User: The target is a DUF6894 domain-containing protein from Alphaproteobacteria.

Target sequence: MPYYSFDLVVGEEFKNQGGIILEDIEVASDRADQLACELSQVKPELQQRGCAVRVTDRDQNEVYRTPLDPVPAWQR

Starting nanobody, numbered sequentially along the chain: QVQLVESGGGLVQPGRSLRLSCAASGYISDDYIMAWYRQAPGKQRELVASIDDEGEAYYADSVKGRFTISRDNGKNTVYLQMNSLKPEDTAVYYCNVLFFFYWGQGTQVTVSS

Computed backbone of the complex, before any changes:
Amino acid sequence: MPYYSFDLVVGEEFKNQGGIILEDIEVASDRADQLACELSQVKPELQQRGCAVRVTDRDQNEVYRTPLDPVPAWQR
Amino acid sequence: QVQLVESGGGLVQPGRSLRLSCAASGYISDDYIMAWYRQAPGKQRELVASIDDEGEAYYADSVKGRFTISRDNGKNTVYLQMNSLKPEDTAVYYCNVLFFFYWGQGTQVTVSS
Repeated sequence: MPYYSFDLVVGEEFKNQGGIILEDIEVASDRADQLACELSQVKPELQQRGCAVRVTDRDQNEVYRTPLDPVPAWQR
Repeated sequence: QVQLVESGGGLVQPGRSLRLSCAASGYISDDYIMAWYRQAPGKQRELVASIDDEGEAYYADSVKGRFTISRDNGKNTVYLQMNSLKPEDTAVYYCNVLFFFYWGQGTQVTVSS
């Protein structure tokens, strides 16, 4: 089963948050969406900094990315 | 590896209080967020409250004003003070670090007459 790693993206920085074996990319993408939603709720200040959750595979290829909030940060 | 142990659940009457504890052991990143979740039978697990490494707290609307999350200074231990408990608060309560993907056994809270 594939391994996926999750990063918090702050500007050009990537802060690895750990990873897990998940069934497929659809499950990993749904988890990333959930984490982005939760993070935007608990740390709303990150929404205005262009933050995102990104998913990488075992070869460190980015396979999915989702912003913390759909509201555009028009000055980032 | 991080391990999480929840405790403090029980059976209480409506309007009473409980205090839950969560002890985390192992390495956690410098900007961790610890959170309480709950899952009632037949429902999805939901975020209840969180607290970051600076002590800033978040609460779900359903518990705001009744629940208080806090943490022990300099330790990976968090607490959830649950006041004015309602039957709707009945659930298994889990603590976790926000991005951590493994769950403990949880602690059962039952609010019933």

All structures and binding outcomes here are computed, not measured.

Step one is Y58F+L98I+Y102F. Binder Tyr58 rests on target Gln41 and Val42, Leu98 on target Glu38 and Leu39, and Tyr102 on target Ile20. I can only afford swaps that improve predicted binding. Do these qualify?

Expert: They don't; predicted binding is flat, so the start remains the running best. Both phenylalanines keep their contacts, suggesting the hydroxyls matter little here, while Ile98 trades target Glu38 for Val42.

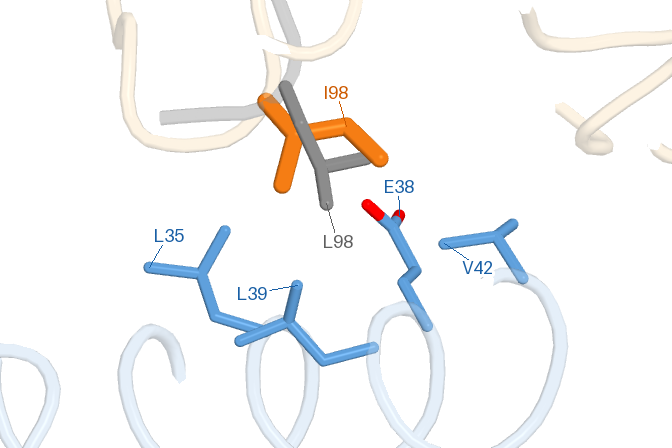
L98I near target Leu35, Glu38, Leu39 and Val42, with the old side chain gray, the new one orange and target residues blue. Dashes in these pictures mark polar contacts in a single prediction; some don't hold up in repeat predictions, and the text doesn't count them.

User: Y102Q replaces the CDR3 ring lying on target Ile20. Is its predicted effect enhancing, neutral or detrimental?

Expert: Neutral, and it isn't kept. Gln102 finds no lasting partner, while binder Tyr32 picks up target Gly18. The ring seems dispensable in this pose.

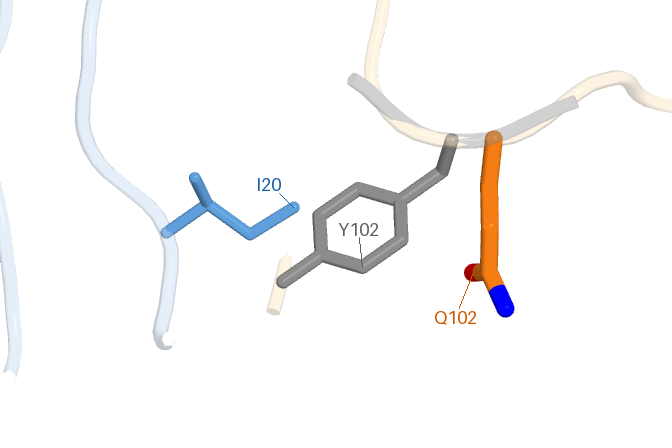
Y102Q beside target Ile20.

User: In D52Y+Y58Q+F101D, binder Asp52 starts salt-bridged to target Lys43, Tyr58 against target Gln41 and Val42, and Phe101 against target Phe6, Ile20 and Arg31. Does the modelled grip weaken or strengthen?

Expert: It weakens, with no reliable docking predicted. A charge pair and two aromatic contacts go together, so no single swap can be blamed.

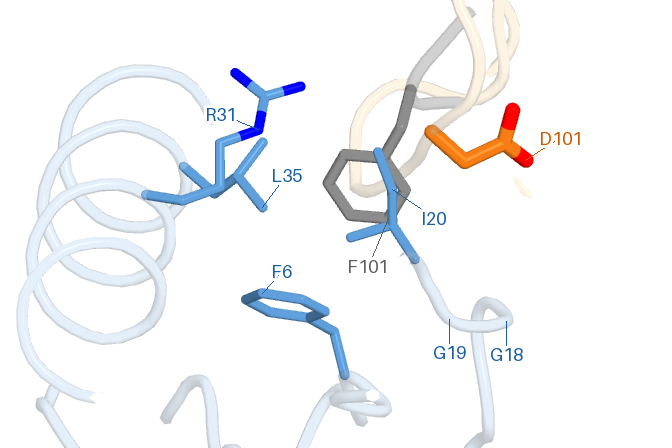
F101D near target Phe6, Ile20, Arg31 and Leu35.

User: Binder Phe99 touches target Gln17, Leu35, Leu39 and Val53. After F99Y, is binding expected to be more or less avid?

Expert: Apparently neither; predicted binding looks unchanged. Tyr99 retains only target Gln17, so the ring's hydrophobic contacts may contribute little. The start stays the running best.

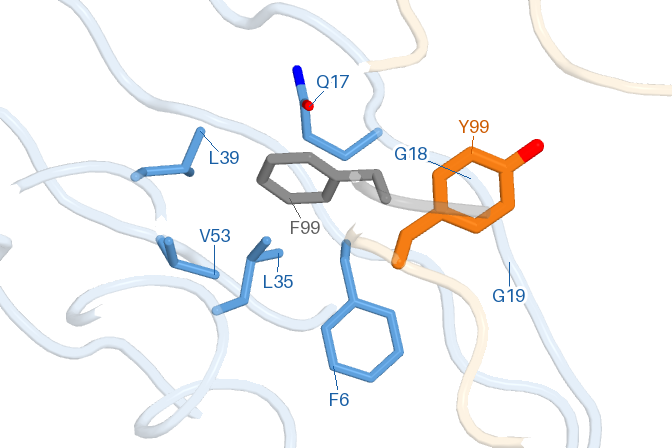
F99Y among target Gln17, Leu35, Leu39 and Val53.

User: L98V+F99Y+Y102L changes CDR3 residues touching target Glu38 and Leu39, the patch around Leu35, and Ile20, respectively. Does it qualify as an improvement?

Expert: It doesn't; predicted binding goes down, and the pose becomes uncertain. F99Y alone is tolerated, which points to the other swaps or the combination. Valine may be too short to reach the target helix.

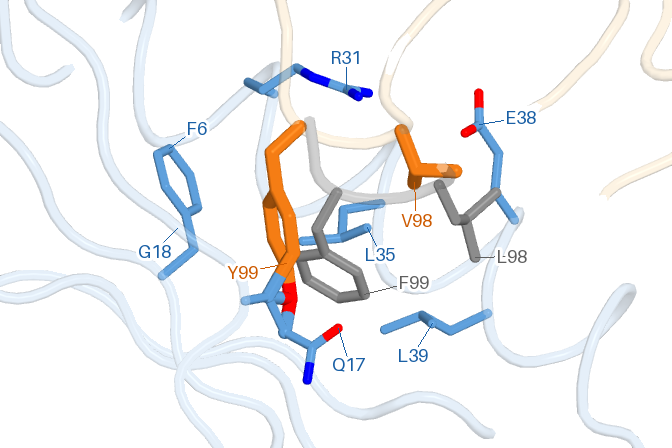
F99Y and L98V near target Leu35, Glu38 and Leu39.

User: Ile33, in CDR1, only grazes target Leu39 and Lys43. How would you classify I33N?

Expert: Detrimental, in the prediction, with no dependable pose. Such light contacts don't explain that; isoleucine may help support the binder's own loops.

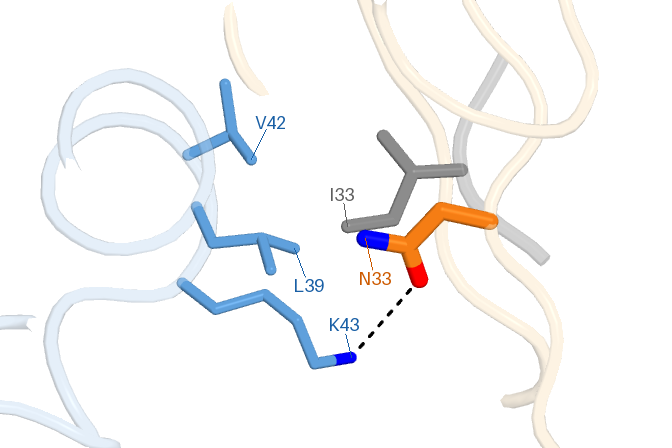
I33N near target Leu39, Val42 and Lys43.

User: Y58E replaces the CDR2 ring on target Gln41 and Val42. Weaker grip or stronger?

Expert: Weaker, as modelled, and the binder has no clear placement. A charged carboxylate is probably a poor cover for the target's nonpolar valine.

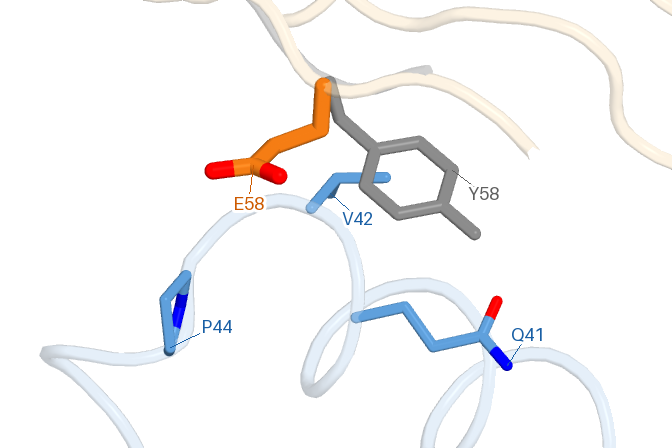
Y58E laid onto the earlier pose, by target Gln41, Val42 and Pro44.

User: Asp52, in CDR2, pairs with target Lys43. More or less avid after D52I?

Expert: Less avid, the prediction suggests, without a settled pose. Isoleucine cannot balance the lysine's charge, so the salt bridge likely helps anchor the binder.

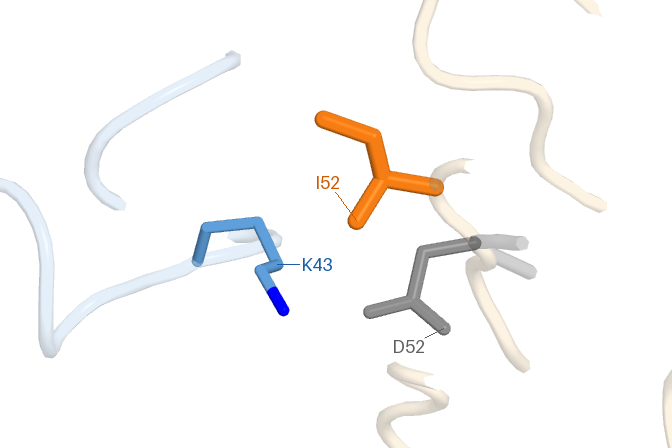
D52I beside target Lys43.

User: Y32Q+V97E+F100G alters one CDR1 and two CDR3 residues, none in steady contact with the target. Does it earn a place in my budget?

Expert: It does; predicted binding goes up, making this the running best. Gly100's backbone hydrogen-bonds to target Arg31, Gln32 brushes target Gln17, and Glu97 has no steady partner. Binder Ile33 and Asp52 also gain packing on target Val42 and Lys43, respectively. Glycine may let the loop approach more closely, but the three swaps can't be separated.

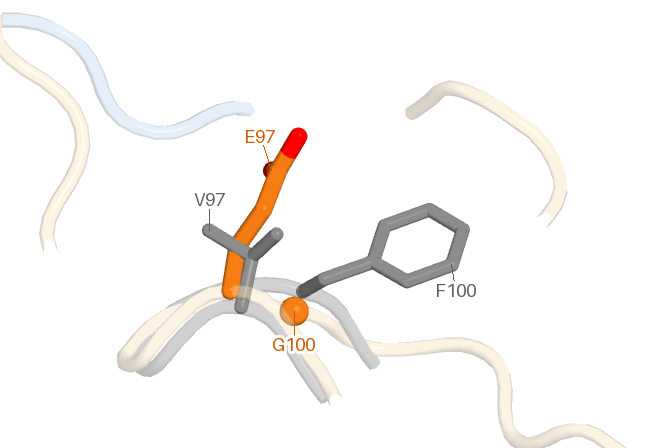
F100G and V97E, with no target residue close enough to draw.

User: Next is Q32S+S50M+F101Q. Binder Gln32 brushes target Gln17, Ser50 meets target Val42, and Phe101 lies on target Phe6, Ile20 and Arg31. Enhancing, neutral or detrimental?

Expert: Strongly detrimental, by prediction, leaving no trustworthy pose. Methionine might crowd the valine, and glutamine might suit the hydrophobic patch poorly, but neither is isolated.

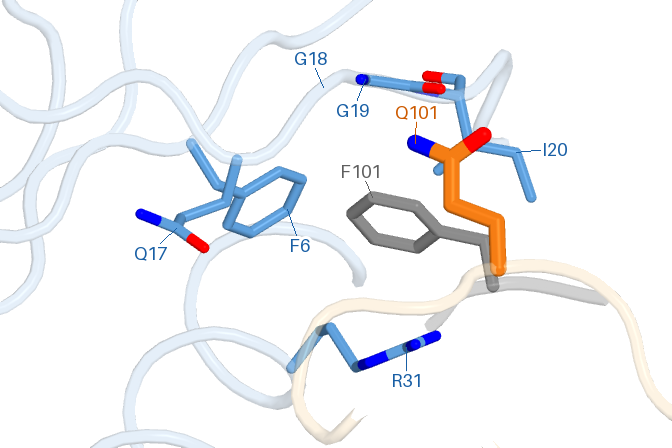
F101Q laid onto the earlier pose, near target Phe6, Ile20 and Arg31.

User: Binder Leu98 now rests on target Leu39. What does L98E do to the grip?

Expert: It weakens the predicted grip greatly, and no convincing pose emerges. Glutamate would put a charge against leucine and near target Glu38, probably adding repulsion to lost hydrophobic packing.

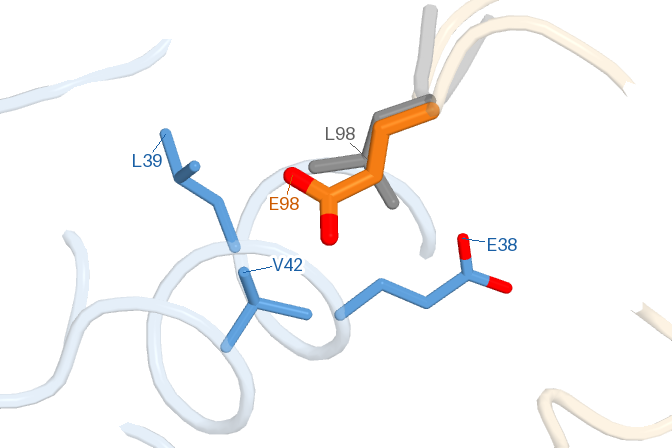
L98E laid onto the earlier pose, by target Glu38, Leu39 and Val42.

User: F101T replaces the ring on target Phe6, Ile20 and Arg31. More or less avid?

Expert: Less avid, according to the model. Thr101 touches target Gly19 and hydrogen-bonds to its backbone, and binder Tyr58 gains a hydrogen bond to target Gln41. But binder Tyr37, Asp52 and Tyr102 lose packing, and Asp52 nears the like-charged target Glu45. The new bonds apparently can't replace a large nonpolar side chain.

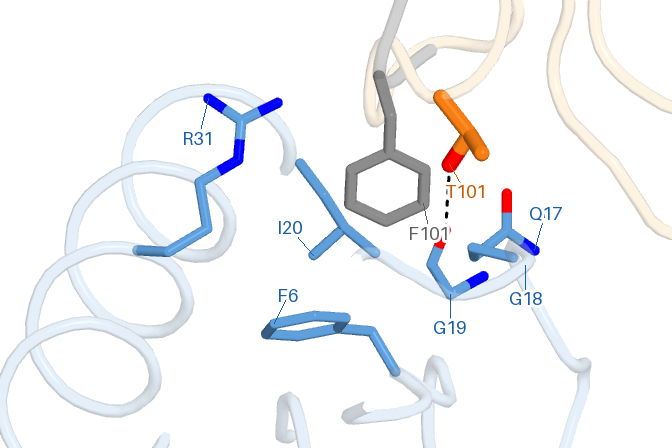
F101T near target Phe6, Gly19, Ile20 and Arg31.

User: And F101D alone, at that same ring on target Phe6, Ile20 and Arg31? Does it qualify?

Expert: It doesn't; predicted binding falls and the docking is unresolved. Even with an arginine nearby, this patch seems to want hydrophobic cover more than a countercharge.

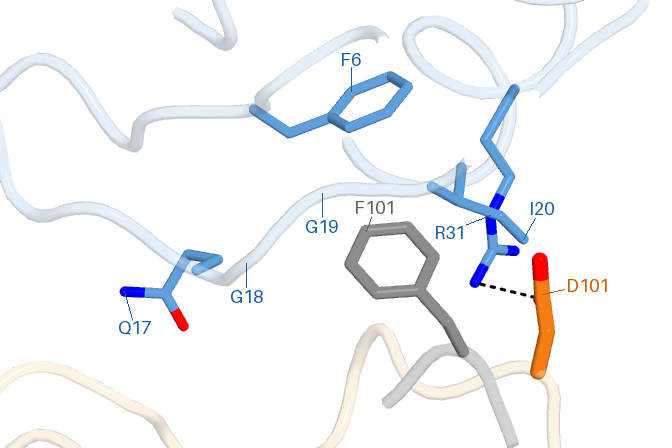
F101D near target Phe6, Ile20 and Arg31.

User: Binder Phe99 currently touches target Gln17, Leu35 and Leu39. How does F99S classify?

Expert: Strongly enhancing, as computed, and it becomes the running best. The pose shifts. Ser99 sits against target Leu35, hydrogen-bonding through its backbone to target Arg31 and Glu38, and through its hydroxyl to Glu38 and the Gln34 backbone. Binder Asp31 and Gln32 gain hydrogen bonds to target Gln17, while binder Ile33, Ser50 and Asp52 lose packing on target Val42 or Lys43. A small polar residue probably lets CDR3 nestle against the helix as neither ring could.

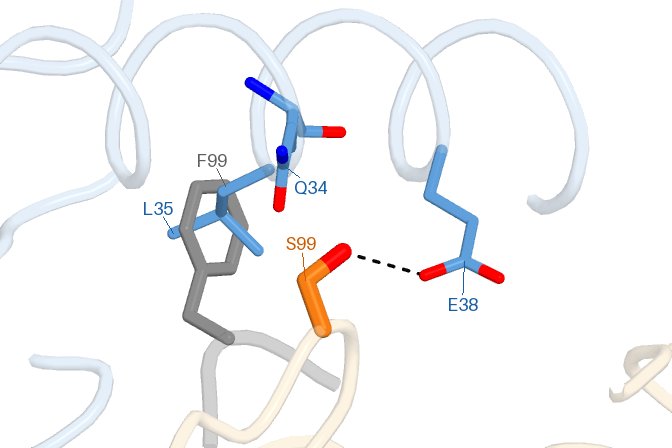
F99S by target Gln34, Leu35 and Glu38, with the old binder laid onto the new pose.

User: Now G100A+F101M+Y102F. Binder Gly100 grazes target Arg31, Phe101 covers target Ile20, Leu22 and Val27, and Tyr102 touches target Ile20 and hydrogen-bonds to the Ile21 backbone. Weaker or stronger?

Expert: Neither; the predicted grip is essentially unchanged, so these aren't kept. Ala100 still grazes target Arg31, Met101 covers target Ile20, Leu22 and Arg31, and Phe102 keeps the packing without the hydrogen bond. Flexible, nonpolar methionine seems an adequate substitute in this combination.

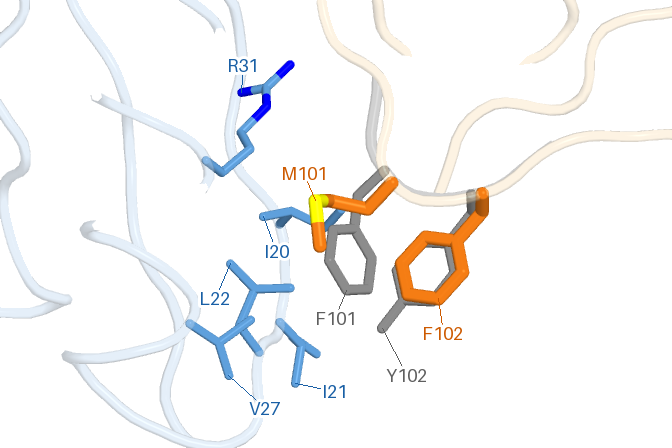
F101M and Y102F near target Ile20, Ile21, Leu22, Val27 and Arg31.

User: Consider E97V+L98F+F101L. In this pose binder Glu97 salt-bridges to target Arg31. Leu98 hydrogen-bonds to that arginine through its backbone and touches target Leu35, Glu38, Leu39 and Val42. Phe101 covers target Ile20, Leu22 and Val27. More or less avid?

Expert: Much less avid, the model indicates. Val97 loses the salt bridge, Phe98 keeps the packing but not the hydrogen bond, and Leu101 only skims target Ile20 and Arg31. Loosening the hold on the arginine is a plausible cause, though any of the swaps could contribute.

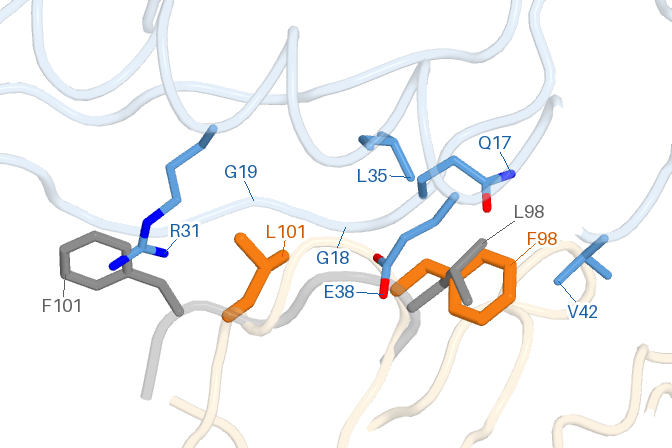
L98F and F101L near target Arg31, Leu35, Glu38 and Val42.

User: Binder Asp52 still pairs with target Lys43. Is D52S worth the budget?

Expert: It isn't; predicted binding drops sharply. Ser52 hardly reaches the lysine. Binder Glu56 takes over the pairing but approaches target Glu45, and both binder Glu97's salt bridge and Ile33's backbone bond to target Gln17 vanish. As with isoleucine, losing this charge seems to unsettle the wider interface.

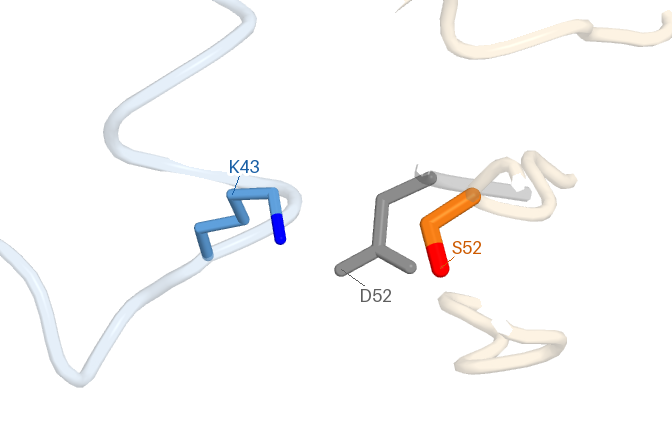
D52S beside target Lys43.

User: Binder Tyr58 lies on target Gln41 and Val42 and hydrogen-bonds to the glutamine. Is Y58N enhancing, neutral or detrimental?

Expert: Detrimental, in the prediction. Asn58 touches target Val42 and bonds to its backbone, but loses Gln41. Together with the glutamate result, this suggests the ring's broad surface matters.

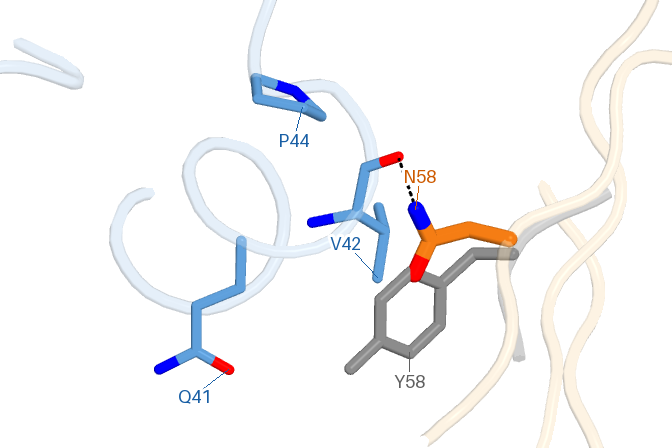
Y58N near target Gln41, Val42 and Pro44.

User: Which design is best overall, and what does this target want?

Expert: The best carries Y32Q+V97E+F99S+F100G. It is predicted to bind far better than the start, with moderate confidence in the modelled interface.

Final sequence: QVQLVESGGGLVQPGRSLRLSCAASGYISDDQIMAWYRQAPGKQRELVASIDDEGEAYYADSVKGRFTISRDNGKNTVYLQMNSLKPEDTAVYYCNELSGFYWGQGTQVTVSS

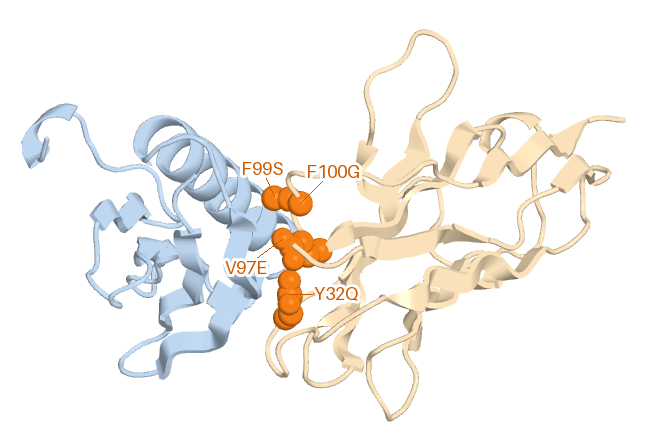
The final complex, target pale blue and binder pale orange, with changed side chains as orange spheres.

The predictions favor a CDR3 that fits closely against the target helix: a small polar serine at binder position 99 bonding around target Glu38, leucine at 98 on the Leu35, Leu39 and Val42 face, and a large hydrophobic side chain at 101 over target Ile20, Leu22 and Val27. Binder Glu97 pairs with target Arg31 and position 100 stays small, though neither is tested alone. Position 102 appears more forgiving.

Outside CDR3, they favor aspartate at binder position 52 for target Lys43, an aromatic ring at 58 over target Gln41 and Val42, and isoleucine at 33. CDR1 also hydrogen-bonds to the target strand at Asn16 and Gln17, and framework Tyr37 to target Glu38. They argue against removing the charge at 52, placing acids at 58, 98 or 101, and putting small polar side chains at 33, 58 or 101.